# Mutating a nanobody against cold shock protein CapB

CapB is a small bacterial cold shock protein, from a family known for binding single-stranded nucleic acids. The binder is a nanobody, numbered sequentially along its chain rather than by an antibody convention.

Target sequence: MDERETGVVKWFNDKKGYGFISRESGKDIFVHYSAIASEGFRSLKEGDRVEFSVKSDDKGQAAADVRKL

Starting nanobody: QVQLVESGGGLVQAGGSLRLSCAASGSDFSLLAMGWYRQAPGKQREVVATSNYQGDPKYADSVKGRFTISRDNDKNTVDLQMNNLKPEDTADYYCRAREVYSDSPDDAYWGQGTQVTVSS

This is the structural model for those sequences.
């Protein structure tokens, strides 16, 4: 049911708690630290390969259940 | 906090055009969902057009094909091109911004508004 995408972290600001993931297709997608899976670390860095789901609302798309690969 | 300043309102004849502009400051504009709303005398404020942070537009049915929303992340502006204006478009027009990372679903920032009057 939940489709998973892979992507590469474009940047992540530890102080602000958010960043962007570059996707294989589509626009860069926002990631908040709270979306990072609890079983992994709660921070990301440029170049990390990640797996995630996409959720959408009227503000746009955001990554969910983000796991470092 | 986010500050929003609208401009471009005025008096125009039916069938005419106006371009509204909203300048945003005080936050990372690329992370703002932007919108134009309007309130006519005696009516509730209503959505006119929105642009999510990724730039995807949506329009109220009453303005589709006549109005175009556009954003410029380099200038931190969101514009509303209004063509083929009708008297029923007469209203105060307000810019609205929502931060994409807000935990509160109703957090929003509003401009002071700009008046558009369309004479018949």
């Amino acid at each position: 049911m939940d489709e998973r995408e892979t992507g590469v972290v474009k940047w992540f600001n530890d102080k602000k708690g958010y960043g962007f993931i570059s996707r294989e297709s589509g626009k860069d997608i926002f990631v908040h630290y709270s979306a990072i899976a609890s079983e992994g670390f709660r921070s990301l860095k440029e170049g990390d390969r990640v797996e995630f789901s996409v959720k959408s609302d009227d503000k746009g798309q955001a990554a969910a259940d983000v796991r470092k690969l | 906090q986010v500050q929003l300043v609208e401009s471009g309102g005025g008096l125009v004849q039916a069938g005419g055009s106006l371009r509204l502009s909203c300048a945003a400051s005080g936050s990372d504009f690329s992370l703002l969902a932007m919108g134009w709303y309007r309130q006519a005398p005696g009516k509730q404020r209503e959505v006119v057009a929105t642009s999510n942070y990724q730039g995807d537009p949506k329009y109220a049915d009453s303005v589709k094909g006549r109005f175009t929303i556009s954003r410029d992340n380099d200038k931190n502006t969101v514009d509303l091109q209004m063509n083929n204006l009708k008297p029923e478009d007469t209203a105060d027009y307000y810019c609205r911004a929502r931060e994409v990372y807000s935990d509160s679903p109703d957090d929003a920032y509003w401009g002071q508004g700009t008046q558009v009057t369309v004479s018949s």

The site lies mostly on the target's β-strands, where Y18, F20 and F30 form an aromatic patch with H32 nearby. It continues through a polar stretch at K27 and D28 and a segment running from D58 through K59 and G60 to Q61.

At the start, the nanobody's L31 in CDR1 and V100 and Y101 in CDR3 cover the aromatic patch. CDR2 lies along the target's K27, D28 and K59 to Q61, while the nanobody's R98 reaches target D58. Every structure and outcome here is a computed prediction, and no binding has been measured. Each variant is compared with its parent, the best design up to that point.

## Q54Y

Q54Y, in CDR2, is predicted to diminish binding. The parent's glutamine hydrogen bonds to the backbone of target D28 and to both the backbone and side chain of Q61, while its own backbone bonds to K27. Tyrosine keeps only the bond to D28 and otherwise rests against K27, G60 and Q61. The nanobody's Y101 gains contact with target H32, but this polar corner seems better served by an amide that can both donate and accept. Q54 stays.

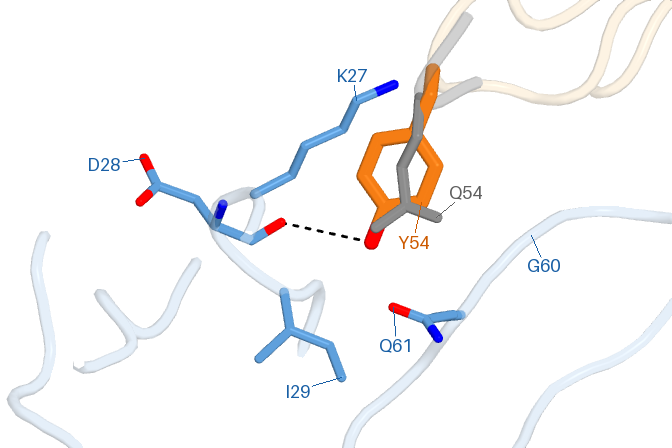
Q54Y beside target K27, D28, I29, G60 and Q61, with the old side chain gray, the new one orange and the target's residues blue. Dashes in these pictures mark polar contacts in a single prediction; some don't hold up in repeat predictions, and the text doesn't count them.

## A33L

Putting leucine in place of CDR1's A33 gives a predicted loss. Both side chains touch target K59, so the added bulk finds no new partner. Meanwhile the nanobody's L31 loses target F30, and its R98 loses both the salt bridge to D58 and the contact with K59. Leucine probably crowds its neighbors out of position, and alanine is kept.

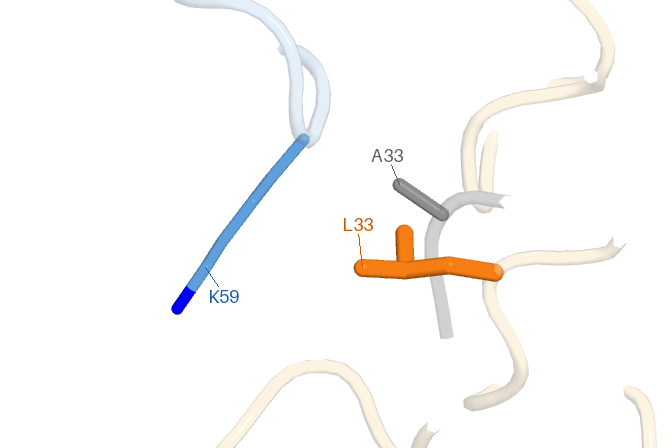
A33L with target K59.

## Y101M

The CDR3 mutation Y101M is predicted to boost binding. Tyrosine lies against target Y18 and F30, whereas methionine touches only Y18 in this model, so the contacts alone do not explain the gain. A flexible, sulfur-containing chain often sits well against aromatic rings and may be easier to accommodate here. This variant becomes the parent.

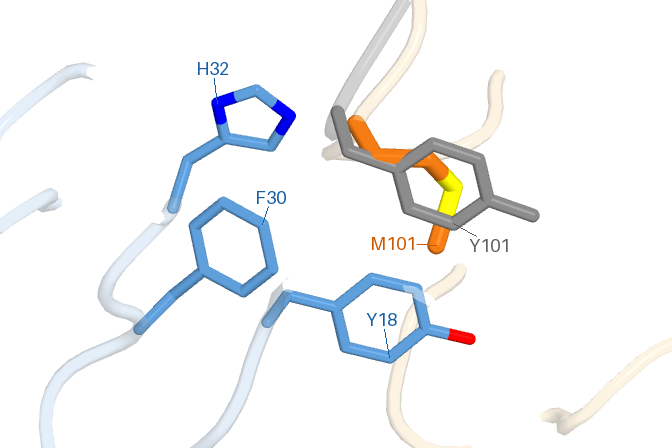
Y101M with target Y18, F30 and H32.

## Y53F

Y53F is predicted to weaken binding severely. In the parent, this CDR2 tyrosine nestles among target F20, F30, G60 and Q61. Its hydroxyl hydrogen bonds to the backbone of F30 and Q61, and its main chain pairs with that of K59. With phenylalanine, the nanobody can no longer be placed reliably on the target. Since only the hydroxyl has been removed, its bonds look central to holding the complex together. Tyrosine remains.

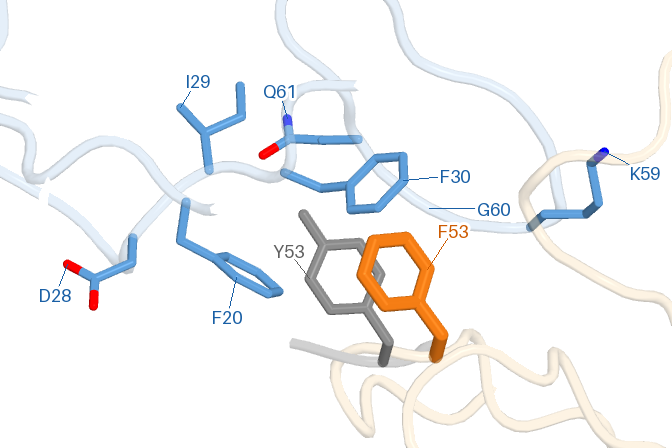
Y53F with target F20, D28, I29, F30, K59, G60 and Q61.

## S102P

Proline at CDR3 position 102 brings a predicted gain. The serine's contribution is a backbone hydrogen bond to target K59, which proline trades for contact with F30 and H32. Its neighbors adjust too: M101 reaches H32, and the backbone of E99 takes over from V100 in bonding to K59. Over in CDR1, the nanobody's own D28 forms a hydrogen bond to target Y18.

Proline offers a nonpolar ring to the aromatic surface and restricts the loop's backbone, and either property could be helping. S102P is carried forward alongside Y101M.

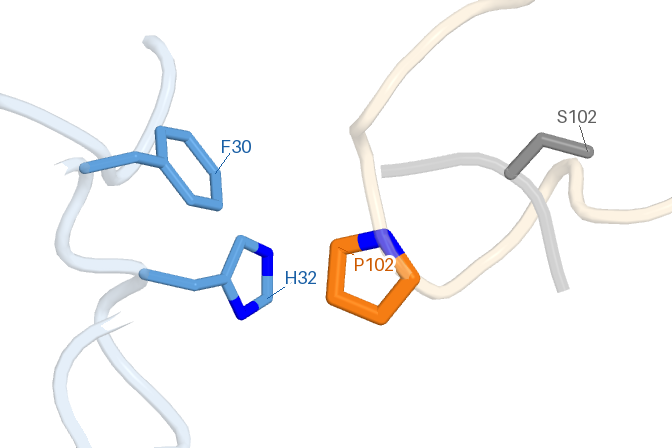
S102P with target F30 and H32, the old binder laid onto the new pose.

## Y53E

For Y53E, the predicted loss of binding is large. No dependable arrangement of the complex emerges, so there are no new contacts to read. Glutamate has oxygens for hydrogen bonding, but it lacks the ring that tyrosine sets against target F20 and F30, and it would bring a charge into that largely nonpolar space. The parent is unchanged.

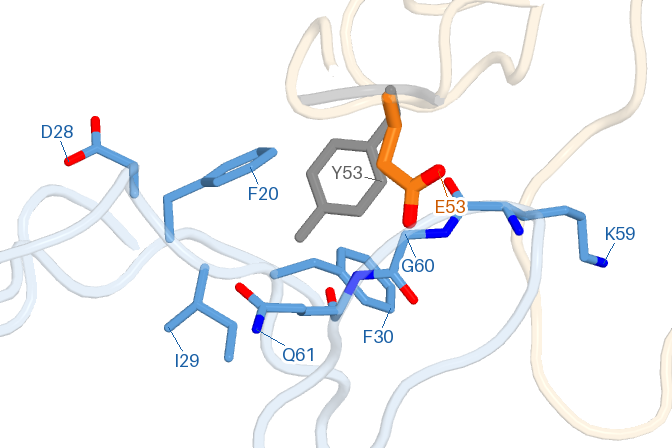
Y53E laid onto the earlier design's pose, with target F20, D28, I29, F30, K59, G60 and Q61.

## S104A

S104A is predicted to be harmless, with no clear benefit. Neither serine nor alanine at this CDR3 position makes lasting contact with the target, which fits the indifference to losing a hydroxyl. The parent keeps its serine.

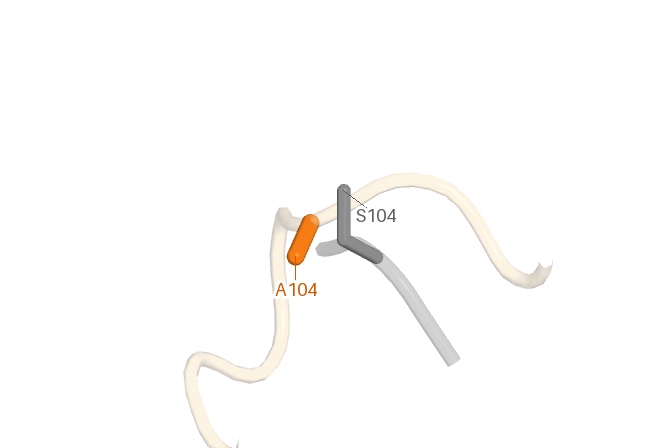
S104A, with no target residue close enough to be drawn.

## L31I

Exchanging leucine for isoleucine at CDR1 position 31 is predicted to strengthen binding. Both residues sit against target Y18, F20 and F30, so the partners are the same and the difference may be one of shape. Isoleucine branches closer to the backbone and could fit the rings more snugly. The nanobody's R98 also loses its close approach to the like-charged target K59, which may ease some repulsion. L31I joins Y101M and S102P in the parent.

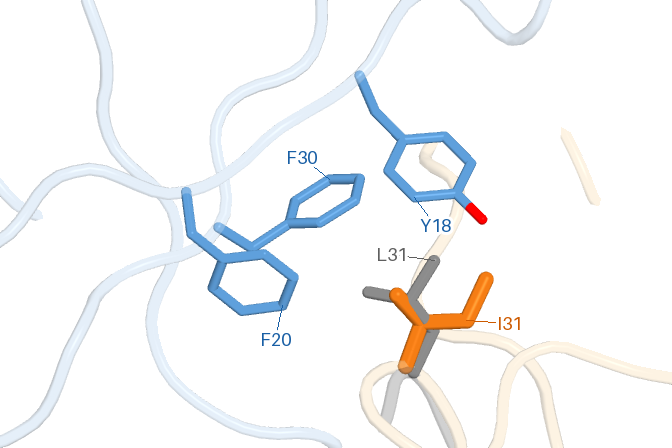
L31I with target Y18, F20 and F30.

## Y53K

Lysine at position 53 is predicted to be very harmful. As with phenylalanine and glutamate, the modelled complex has no trustworthy pose. Lysine is long and can donate hydrogen bonds, but it is flexible and charged. Taken together, these variants suggest that the position needs both parts of tyrosine: a ring against target F20 and F30, and a hydroxyl presented to the target's backbone. Y53 is retained.

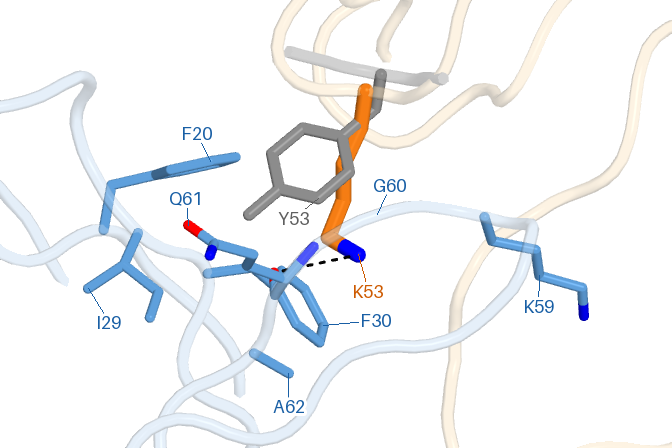
Y53K with target F20, I29, F30, K59, G60, Q61 and A62.

## S30T

Predicted binding is essentially unchanged by S30T in CDR1. The parent's serine rests against target F20, and threonine only grazes that ring. The extra methyl group finds nothing useful to do, and the looser contact appears to cost little. Serine stays.

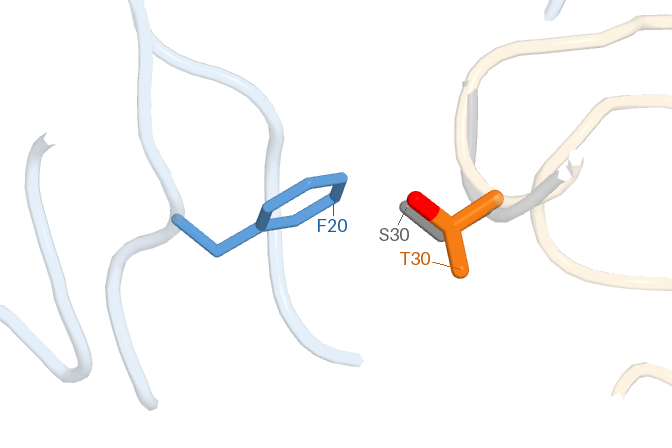
S30T with target F20.

## G55N

G55N, in CDR2, is predicted to be neutral. Glycine and asparagine each have only marginal contact with target K27. Asparagine tolerates many of the turn conformations that glycine adopts, which may explain why it is accepted, but it adds no hydrogen bond to the target. The mutation is not kept.

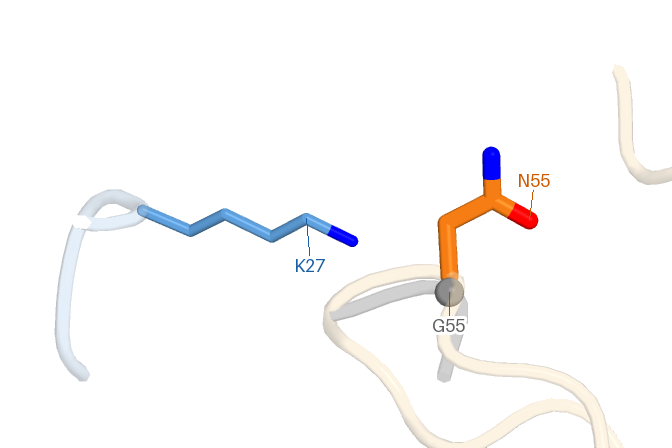
G55N with target K27.

## G55Y

Tyrosine at the same position is predicted to diminish binding. It too merely brushes target K27, so the contacts offer no clear cause. Given that asparagine is tolerated, the trouble may be the bulk of the ring or a poorer match to the loop's backbone shape. Glycine remains.

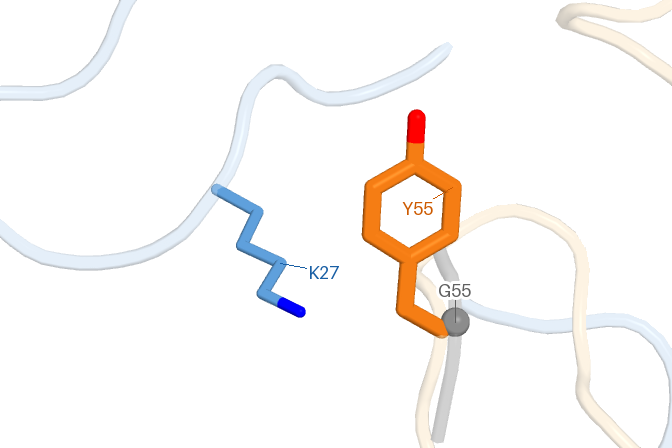
G55Y with target K27.

## N52S

Shortening CDR2's N52 to serine makes little difference to predicted binding. Asparagine lies against target K59 and G60, while serine only skims these residues and D58. The nanobody's P102 also slips away from target F30. Those contacts can apparently loosen without much penalty, but nothing is gained, and the parent keeps asparagine.

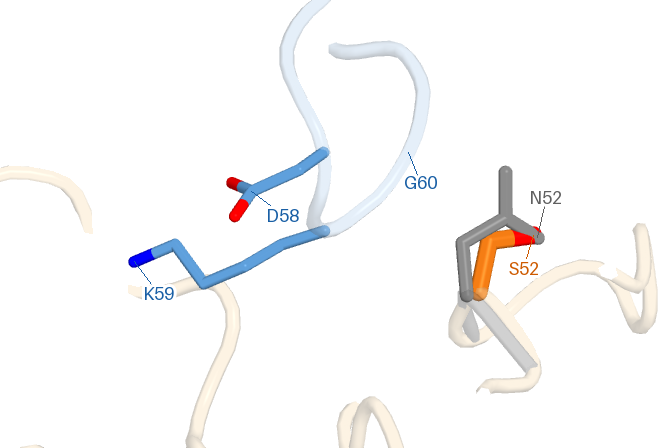
N52S with target D58, K59 and G60.

## D56V

D56V is predicted to leave binding about where it is. The CDR2 aspartate forms a salt bridge with target K27, which valine replaces with a glancing contact. Salt bridges at the rim of an interface often contribute little because water competes for both charges, and that may be the case here. Valine is not adopted.

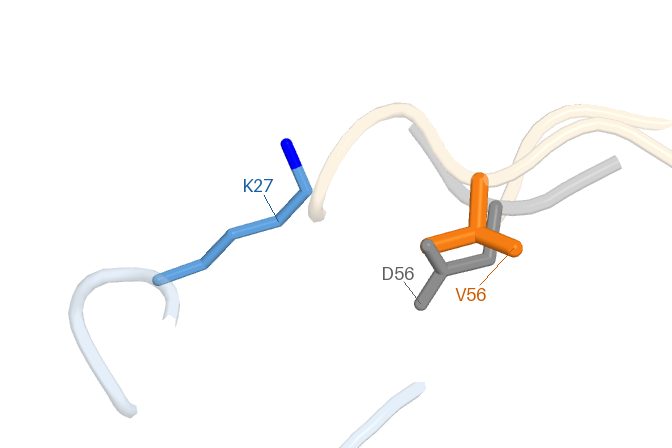
D56V with target K27.

## D56N

With D56N, there is again no appreciable predicted change. Asparagine preserves roughly the shape of aspartate while removing its charge, and the salt bridge gives way to a faint contact with target K27. This closer comparison supports the idea that the charge pair is dispensable. D56 stays, since neither replacement improves on it.

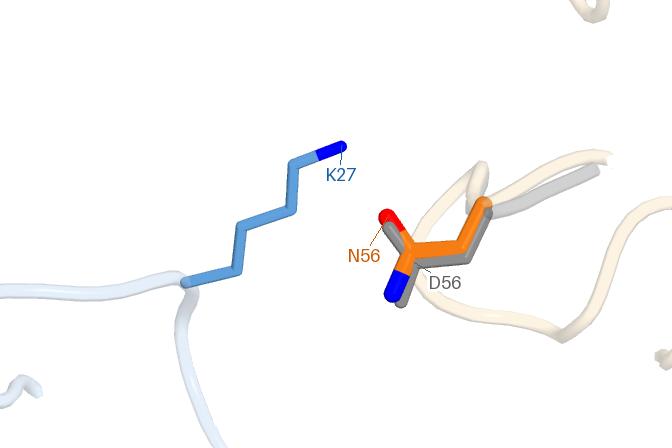
D56N with target K27.

## R98F

R98F, in CDR3, is predicted to weaken binding. Arginine forms a salt bridge with target D58 and lies alongside K59. Phenylalanine keeps the K59 contact but has no charge to offer D58. This pairing seems to matter more than the one at K27, an inference consistent with A33L, which also breaks it and also gives a predicted loss. Arginine is kept.

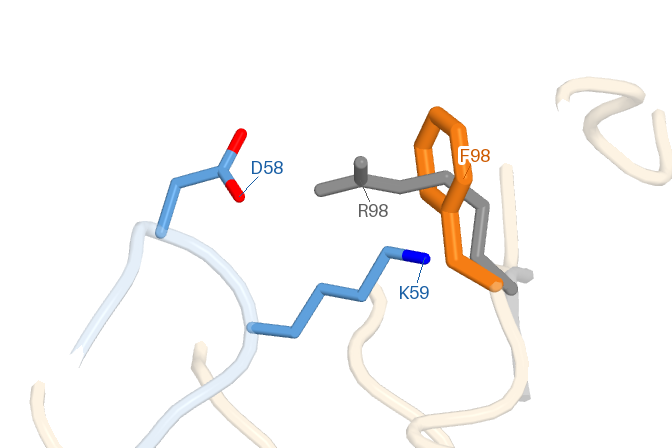
R98F with target D58 and K59.

## The resulting design

The best design carries L31I, Y101M and S102P. It is predicted to bind far better than the starting nanobody, and its interface is modelled with confidence.

Final nanobody: QVQLVESGGGLVQAGGSLRLSCAASGSDFSILAMGWYRQAPGKQREVVATSNYQGDPKYADSVKGRFTISRDNDKNTVDLQMNNLKPEDTADYYCRAREVMPDSPDDAYWGQGTQVTVSS

All three mutations face the target's aromatic surface. In this complex, I31 meets Y18, F20 and F30; M101 spans Y18, F30 and H32; and P102 lies against F30 and H32. CDR2 retains its original sequence and hydrogen bonds.

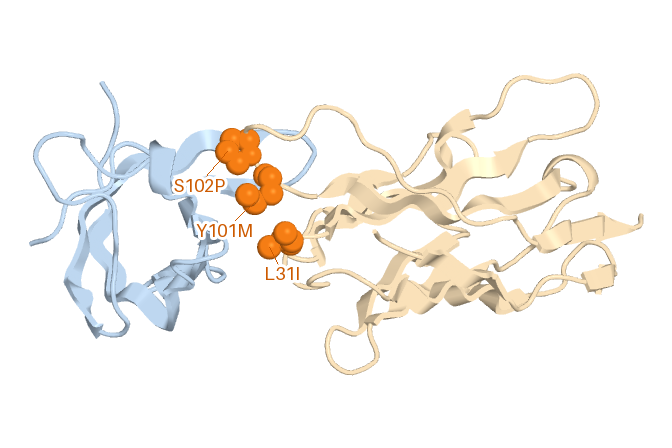
The whole final complex, with the target pale blue, the binder pale orange and the side chains that differ from the start as orange spheres.

## What CapB wants from a binder

Above all, the predictions favor tyrosine at nanobody position 53, with its ring against target F20 and F30 and its hydroxyl bonded to the target's backbone. Neither a plain ring nor the charged side chains tried can stand in for it. Next door, glutamine at 54 suits the polar groups of target D28 and Q61 better than tyrosine does.

Over the target's Y18, F20, F30 and H32, the models prefer well-fitting nonpolar side chains, which need not be aromatic: isoleucine at 31, methionine at 101 and proline at 102. Near target D58 and K59, they favor arginine at 98 and a small residue at 33.

Nanobody positions 30, 52, 56 and 104 tolerate the replacements tried without a predicted benefit, and position 55 accepts asparagine. The changes to avoid are those that remove the hydroxyl or ring at 53, disrupt the hydrogen bonds at 54, give up the salt bridge to target D58, or add a bulky side chain at 33 or 55.